User: What chemical problem does this site pose for a nanobody? The target is a RelE/ParE family toxin from a type II toxin-antitoxin system in Sphingobacteriaceae.

Target sequence: MNHILRYSPDAETDLDEIDEYYTDISSSVVKNFFKEFFETIAFIEQDPKLFQVRYRGIRIAPMYRYPYGIHYIHNQNSITILRVLHTKRYFK

Starting nanobody: QVQLQESGGGLVQAGGSLRVSCAASGRTSDLRFVAWFRQAPGKEREFLAAMFRNVTGNYGDSVRGRFTISRDYAKNSVDLQLDGLRPEDTAVYYCAASDRFGSESDFDLYAYWGQGTQVTVSS

Predicted structure:
């Protein structure tokens, strides 16, 4: 099923910060993070309702090897990635 | 700000192989995706494969298992190895790049395009 995939400005900023943070640590870590990130995006595209709604219509797809969640919404033919947050930042 | 140059196209017999290369110049540090598309006459542009920086992304269904995208660090290029070529693979092959996040197969994601390289597969 083909959905229009969009990233919010906040999500793009989140990803740029993650990229910068892990690049300062190790190029292999940043490579592996984004490999899993895009694999998780592929799961969302395949089945946007796979992950349950958590709050305000927002779903969270957890990453397996990294303590991050992909916060997104699904509306008919579109998926919007809202945030990519460390799990400790879920609880403010 | 970003220029893309494809190379490596040509004429090849069915069952043969070619490697096409995409060199990027200009403000390349902001690029997030580099992808290969193709367009046969009278057809829509078809997604083939993409890379996010050094991470291999997805392949188009028609080419999965036959084409391989990779980065060539010596040439500083993103290459597409075309194996098991068939006459229906005849097309102009385009390199595309994006400085934004989005669906890697969506041609509207890509703001920068090369001029294309012709691949012709004879039977």
């Amino acid at each position: 099923m083909n959905h229009i995939l969009r990233y919010s400005p906040d999500a793009e900023t989140d990803l740029d910060e993650i990229d910068e943070y892990y690049t300062d640590i190790s190029s292999s870590v940043v490579k592996n993070f984004f490999k899993e990130f895009f694999e998780t995006i592929a799961f969302i595209e395949q089945d946007p309702k796979l992950f349950q709604v958590r709050y305000r219509g927002i779903r969270i797809a957890p990453m397996y090897r990294y303590p991050y969640g992909i916060h997104y919404i699904h509306n008919q033919n579109s998926i919007t990635i809202l945030r990519v947050l460390h799990t400790k930042r879920y609880f403010k | 700000q970003v220029q893309l140059q494809e190379s490596g196209g040509g004429l090849v017999q069915a069952g043969g192989s070619l490697r096409v290369s995409c060199a990027a110049s200009g403000r390349t540090s902001d690029l997030r995706f580099v992808a290969w598309f193709r367009q046969a006459p009278g057809k829509e542009r078809e997604f083939l494969a993409a890379m996010f920086r050094n991470v291999t992304g997805n392949y188009g269904d028609s080419v999965r298992g036959r084409f391989t995208i990779s980065r060539d660090y010596a040439k500083n290029s993103v290459d597409l190895q075309l194996d098991g070529l068939r006459p229906e693979d005849t097309a102009v092959y385009y390199c595309a790049a994006s400085d934004r996040f989005g669906s890697e197969s969506d041609f509207d994601l890509y703001a920068y395009w090369g001029q294309g390289t012709q691949v012709t597969v004879s039977s």

Advisor: The site, mostly helical with a stretch of strand, mixes exposed hydrophobic side chains with acids and lysines. A binder has to cover the greasy parts while leaving nearby charges either paired or wet. All structures and binding effects here are computed, reflecting a model's judgment of the interface rather than measurement.

Numbering is sequential along each chain. Initially, the binder's Phe33 lies against target Phe38, Phe52 against Phe34 and Phe38, and Val55 against Lys31 and Lys35. In CDR3, binder Phe101 meets target Tyr7, Glu12 and Leu15, and Ser103 meets Leu5. Binder Arg32, Arg53 and Arg100 form salt bridges with target Asp16, Asp19 and Glu12, respectively.

User: Each round mutates the baseline, the best binder so far. What does phenylalanine 52 to leucine do in CDR2?

Advisor: It is computed to be unfavorable. The original ring rests against target Phe34 and Phe38, and with leucine the model cannot place the binder reliably. Leucine is hydrophobic too, but probably lacks the broad, flat face that suits those rings.

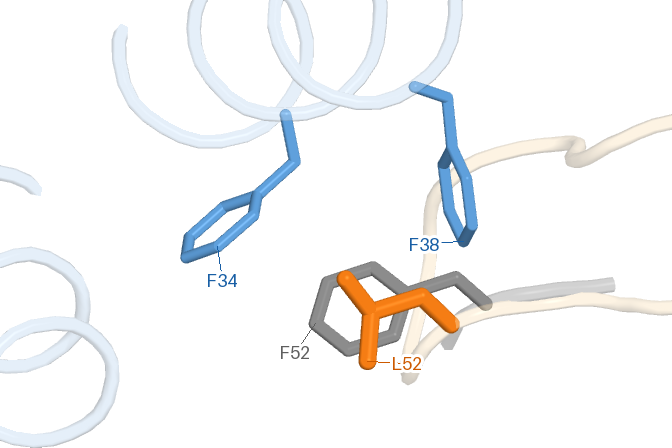
Phenylalanine 52 to leucine near target Phe34 and Phe38, with the old side chain gray, the new one orange and target residues blue. Each close-up shows one of several predicted models, with close polar atoms joined by dashes; the text follows the consensus of the predictions, so the two can differ.

User: How about serine 103 to threonine in CDR3?

Advisor: The predicted effect is neutral, so the baseline stands. Serine sits against target Leu5, while threonine only grazes Leu5 and Glu45. The extra methyl group seems to find nothing useful to fill.

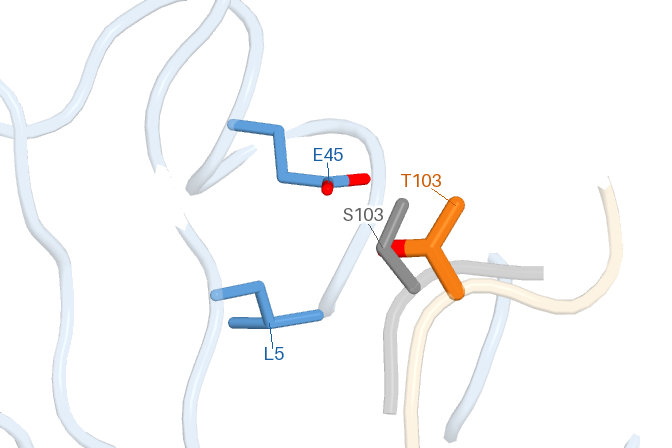
Serine 103 to threonine, with target Leu5 and Glu45.

User: And arginine 53 to aspartate in CDR2?

Advisor: The predicted effect is negative. Arginine pairs with target Asp19, whereas the mutant has no dependable docked position. Putting one carboxylate near another plausibly causes repulsion, which is a separate matter from losing the salt bridge.

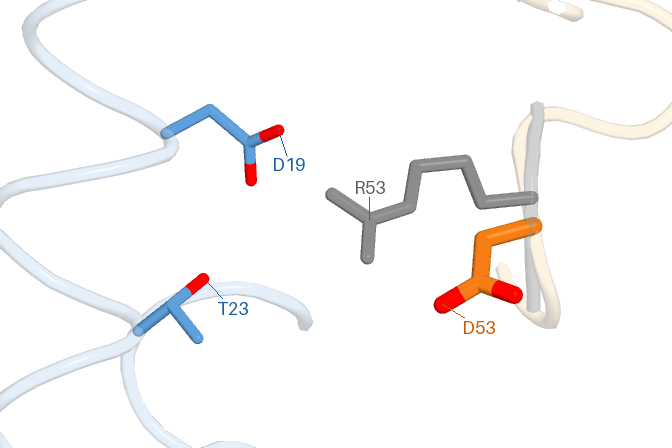
Arginine 53 to aspartate, with target Asp19 and Thr23.

User: What about arginine 100 to glycine with serine 103 to isoleucine, both in CDR3?

Advisor: This pair is computed to be unfavorable, and the binder's placement becomes uncertain. Glycine cannot keep the salt bridge to target Glu12 and may loosen the loop, while isoleucine adds bulk where serine met target Leu5. Either could be responsible.

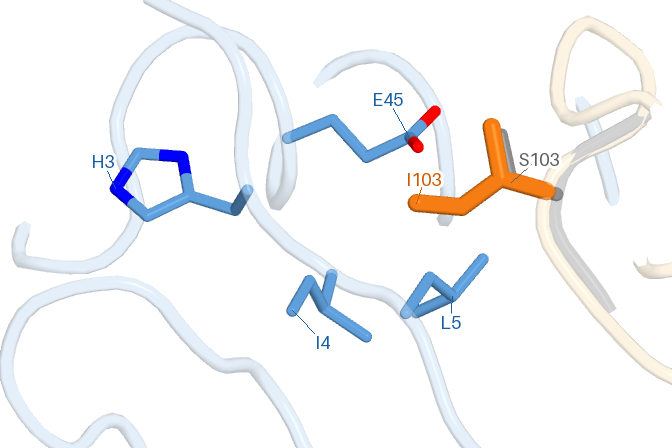
Serine 103 to isoleucine, overlaid on the earlier pose, with target His3, Ile4, Leu5 and Glu45.

User: What happens with phenylalanine 101 to valine plus glycine 102 to tyrosine?

Advisor: Together they have a negative predicted effect. The ring at 101 lay against target Tyr7, Glu12 and Leu15, with the glycine just brushing Leu5 and Tyr7. No trustworthy arrangement emerges for the mutant. Valine may be too short, or tyrosine may crowd the loop.

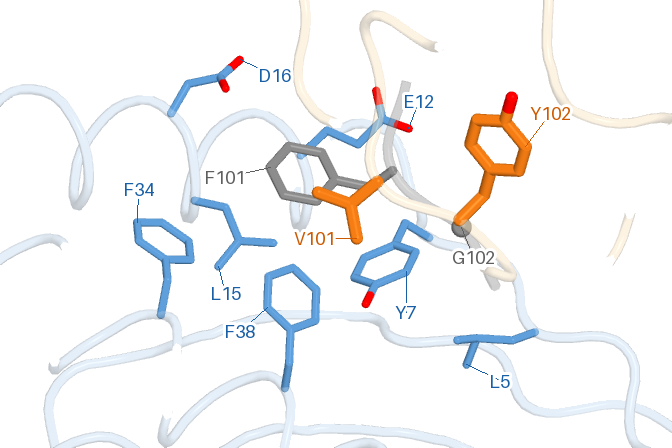
Phenylalanine 101 to valine and glycine 102 to tyrosine, overlaid on the earlier pose, with target residues including Tyr7, Glu12 and Leu15.

User: And phenylalanine 33 to alanine in CDR1?

Advisor: That mutation is computed to be unfavorable. The binder's ring touches target Phe38, and without it the docking is uncertain. A lone methyl group presumably leaves a gap in the aromatic cluster.

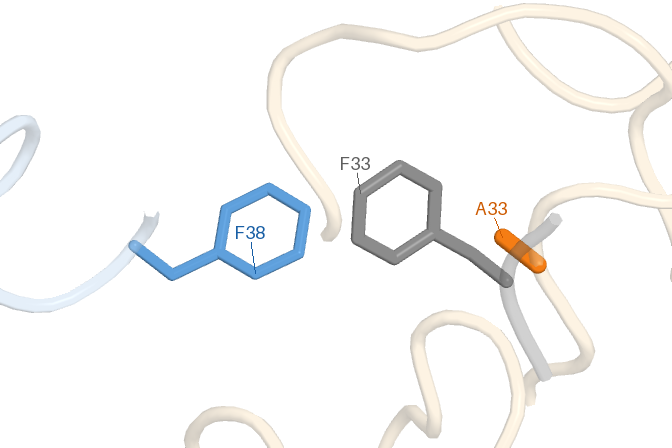
Phenylalanine 33 to alanine, with target Phe38.

User: What about phenylalanine 33 to isoleucine with arginine 53 to valine?

Advisor: The predicted effect is strongly negative. The ring that met target Phe38 and the charge that paired with target Asp19 both give way to branched aliphatic groups, and the model settles on no clear complex. The cost cannot be divided between them.

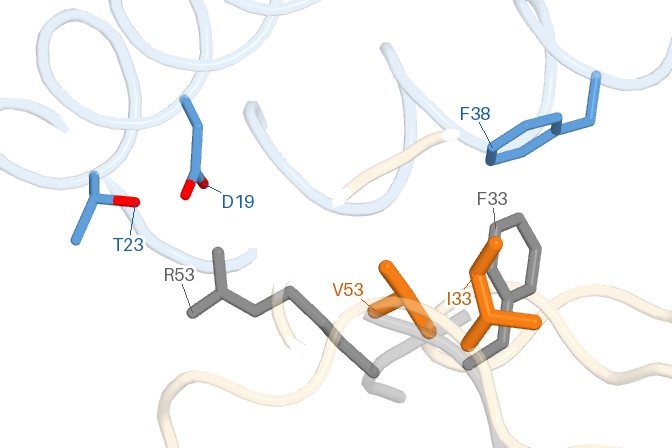
Arginine 53 to valine and phenylalanine 33 to isoleucine, with target Asp19, Thr23 and Phe38.

User: How does arginine 100 to glutamate fare?

Advisor: It is computed to be unfavorable. Arginine forms a salt bridge with target Glu12, while the glutamate variant cannot be positioned with confidence. Attraction has probably become repulsion.

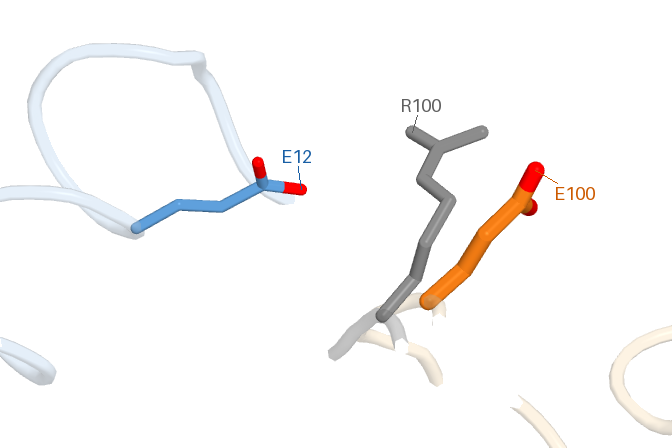
Arginine 100 to glutamate, with target Glu12.

User: And phenylalanine 101 to arginine?

Advisor: Here the predicted effect is negative by a wide margin. The ring's fit against target Tyr7, Glu12 and Leu15 is replaced by no reliable binding mode. Despite the acids nearby, this spot seems to call for a hydrophobic surface, and burying a charge beside Leu15 would be costly.

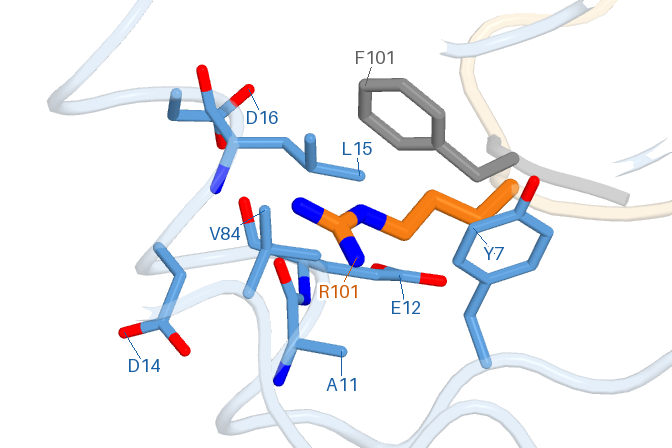
Phenylalanine 101 to arginine, overlaid on the earlier pose, with target residues including Tyr7, Glu12, Leu15 and Asp16.

User: What about asparagine 54 to glutamine in CDR2, with phenylalanine 101 to tyrosine?

Advisor: The combination is computed to be favorable and becomes the baseline. Glutamine, like asparagine, only skims target Lys31. Tyrosine keeps the ring's contacts with target Tyr7, Glu12 and Leu15 and adds a hydrogen bond to Asp16. That bond is a tempting explanation, but this round cannot separate the mutations.

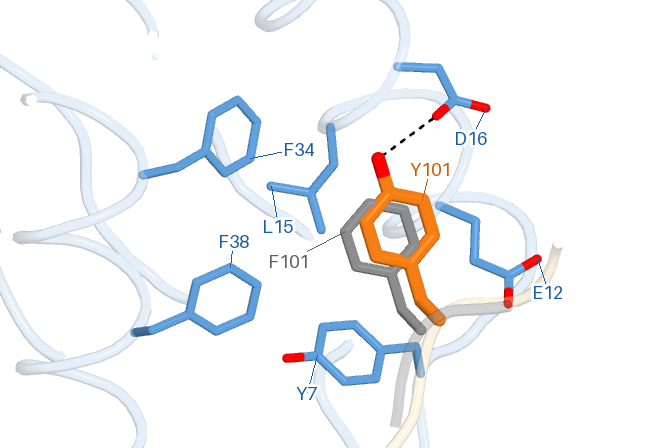
Phenylalanine 101 to tyrosine, with target residues including Tyr7, Glu12, Leu15 and Asp16.

User: On that baseline, what does arginine 53 to serine do?

Advisor: It is computed to be neutral and is not carried forward. The salt bridge to target Asp19 dwindles to a faint touch, while the backbone of binder Tyr101 gains a hydrogen bond to target Glu12. The bridge looks dispensable here, which suggests that aspartate's earlier problem is its negative charge.

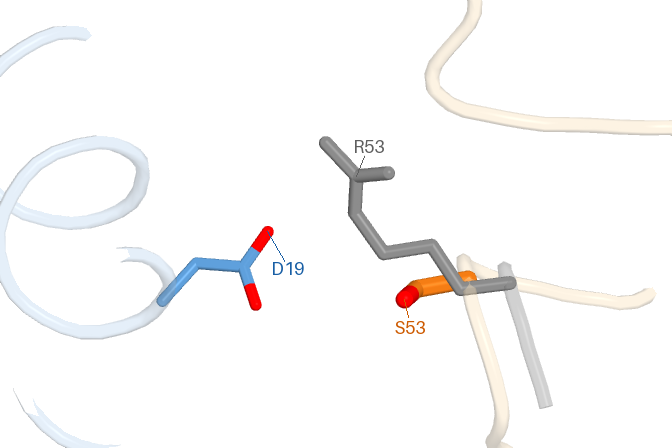
Arginine 53 to serine, with target Asp19.

User: And arginine 100 to lysine with glycine 102 to asparagine?

Advisor: Their predicted effect is negative. Lysine keeps the charge but hardly reaches target Glu12, so the salt bridge is lost. Asparagine brushes target Tyr7 much as glycine does. Arginine's longer, forked side chain may matter, though replacing glycine could also strain the loop.

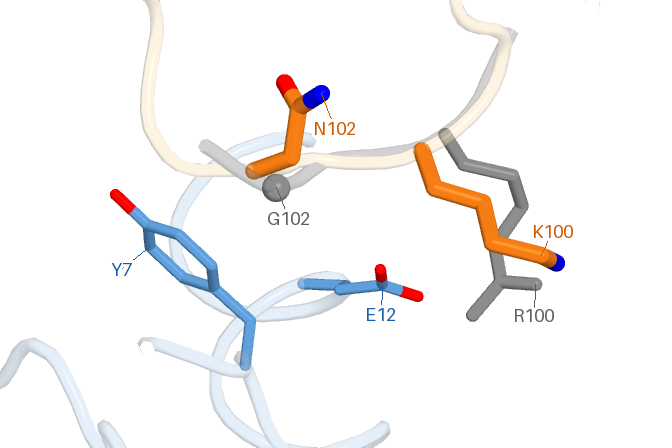
Glycine 102 to asparagine and arginine 100 to lysine, with target Tyr7 and Glu12.

User: What about phenylalanine 52 to tyrosine?

Advisor: The predicted effect is positive, and tyrosine joins the baseline. The ring stays against target Phe34 and Phe38 and now hydrogen bonds to Asp19. Binder Arg53 also gains a salt bridge to target Asp16, and the Tyr101 backbone a hydrogen bond to target Glu12. Unlike leucine, tyrosine preserves the aromatic face, and its hydroxyl seems well suited to the patch's acidic rim.

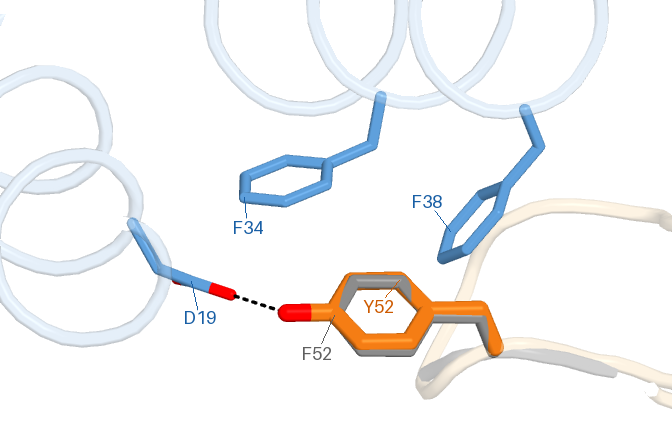
Phenylalanine 52 to tyrosine, with target Asp19, Phe34 and Phe38.

User: How about asparagine 58 to phenylalanine in CDR2?

Advisor: This is computed to be favorable and is kept. Asparagine has no consistent contact with the target, whereas the new ring reaches target Phe38. It likely buries more of a side chain already flanked by binder Phe33 and Tyr52.

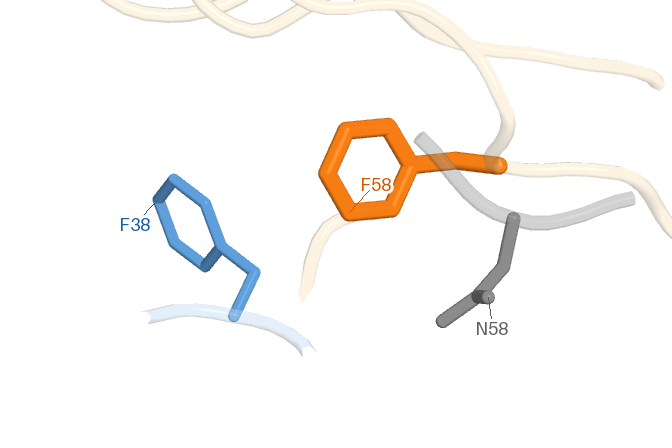
Asparagine 58 to phenylalanine, with target Phe38.

User: And tyrosine 101 to aspartate with glycine 102 to serine?

Advisor: That pair is computed to be strongly unfavorable. Tyrosine covered target Tyr7, Glu12 and Leu15 and hydrogen bonded to Glu12 and Asp16, while glycine grazed Leu5 and Tyr7. The mutant yields no credible placement. Swapping a ring for an acid among acids is a likely cause, although serine may contribute.

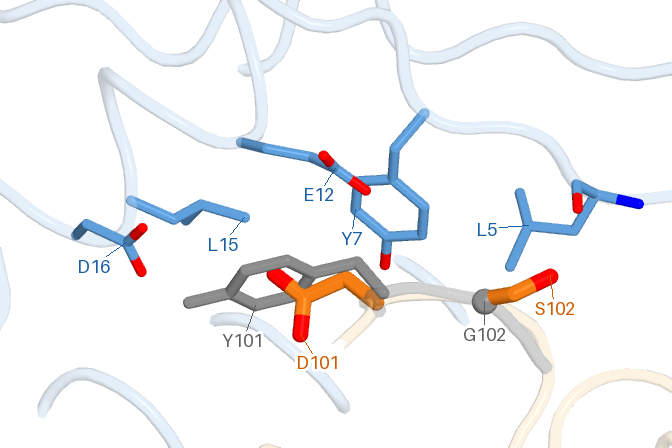
Tyrosine 101 to aspartate and glycine 102 to serine, overlaid on the earlier pose, with target Leu5, Tyr7, Glu12, Leu15 and Asp16.

User: What about tyrosine 101 back to phenylalanine?

Advisor: The predicted effect is neutral, so tyrosine stays. The hydrogen bond to target Asp16 disappears, but the ring contacts and the backbone bond to Glu12 remain. The ring also reaches target Phe38, and binder Val55 meets target Phe34. The ring therefore seems to matter more than the hydroxyl, which cautions against crediting tyrosine alone for the earlier paired gain.

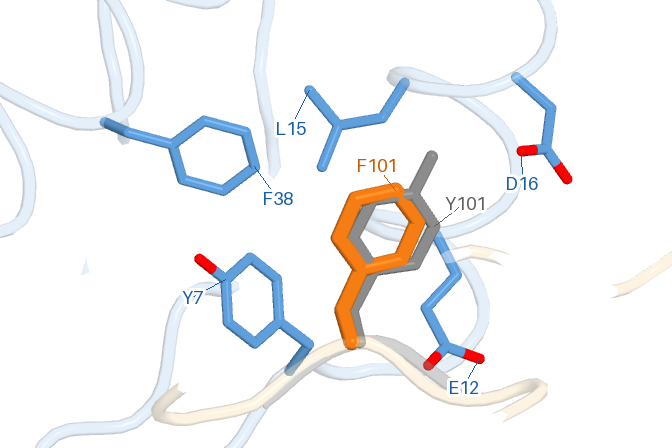
Tyrosine 101 to phenylalanine, with target Tyr7, Glu12, Leu15, Asp16 and Phe38.

User: And valine 55 to glycine in CDR2?

Advisor: It is computed to be favorable and enters the baseline. Valine leans on target Lys31, which glycine scarcely contacts. However, neighboring binder Gln54 now hydrogen bonds to target Asp19 and nestles against Asp19 and Val30. Glycine's small size and backbone freedom may let the loop settle into a better fit.

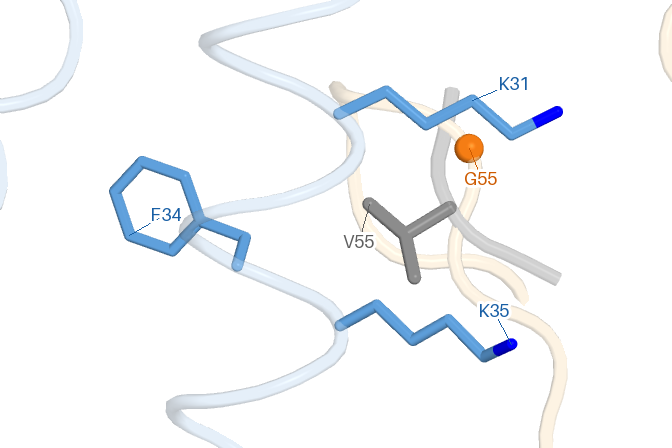
Valine 55 to glycine, with target Lys31, Phe34 and Lys35.

User: Which design is best overall?

Advisor: The baseline from that round, carrying Tyr52, Gln54, Gly55, Phe58 and Tyr101. Its predicted binding is far better than the start's, and its interface is modelled with confidence. In this complex, binder Gln54 also hydrogen bonds to target Thr23 and touches Phe34, while binder Thr56 hydrogen bonds to the backbone of target Lys35 and rests against Phe38.

Final nanobody: QVQLQESGGGLVQAGGSLRVSCAASGRTSDLRFVAWFRQAPGKEREFLAAMYRQGTGFYGDSVRGRFTISRDYAKNSVDLQLDGLRPEDTAVYYCAASDRYGSESDFDLYAYWGQGTQVTVSS

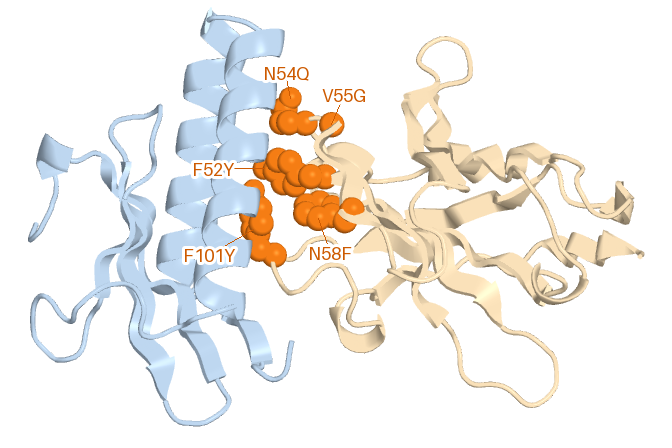
The whole final complex, with the target pale blue, the binder pale orange and side chains that differ from the start as orange spheres.

User: So what does this target want from a binder?

Advisor: The predictions favor aromatic rings over both hydrophobic patches. Binder positions 33, 52 and 58 surround target Phe38, with tyrosine preferred at 52, where it also reaches Phe34 and Asp19. At binder position 101, either phenylalanine or tyrosine covers target Tyr7, Glu12 and Leu15.

Along the acidic stretch, they favor hydrogen bond donors and positive charge, notably binder Arg100 opposite target Glu12. Binder Arg32 pairs with target Asp16, though it is never varied, and position 53 accepts serine as well as arginine. Glycine at 55 appears to help Gln54 reach the target.

They disfavor shrinking the rings at 33 or 52, placing acids at 53 or 100, and putting a charge at 101. Keeping glycine at 102 is the cautious choice, since every replacement comes in an unfavorable pair and none is tested alone.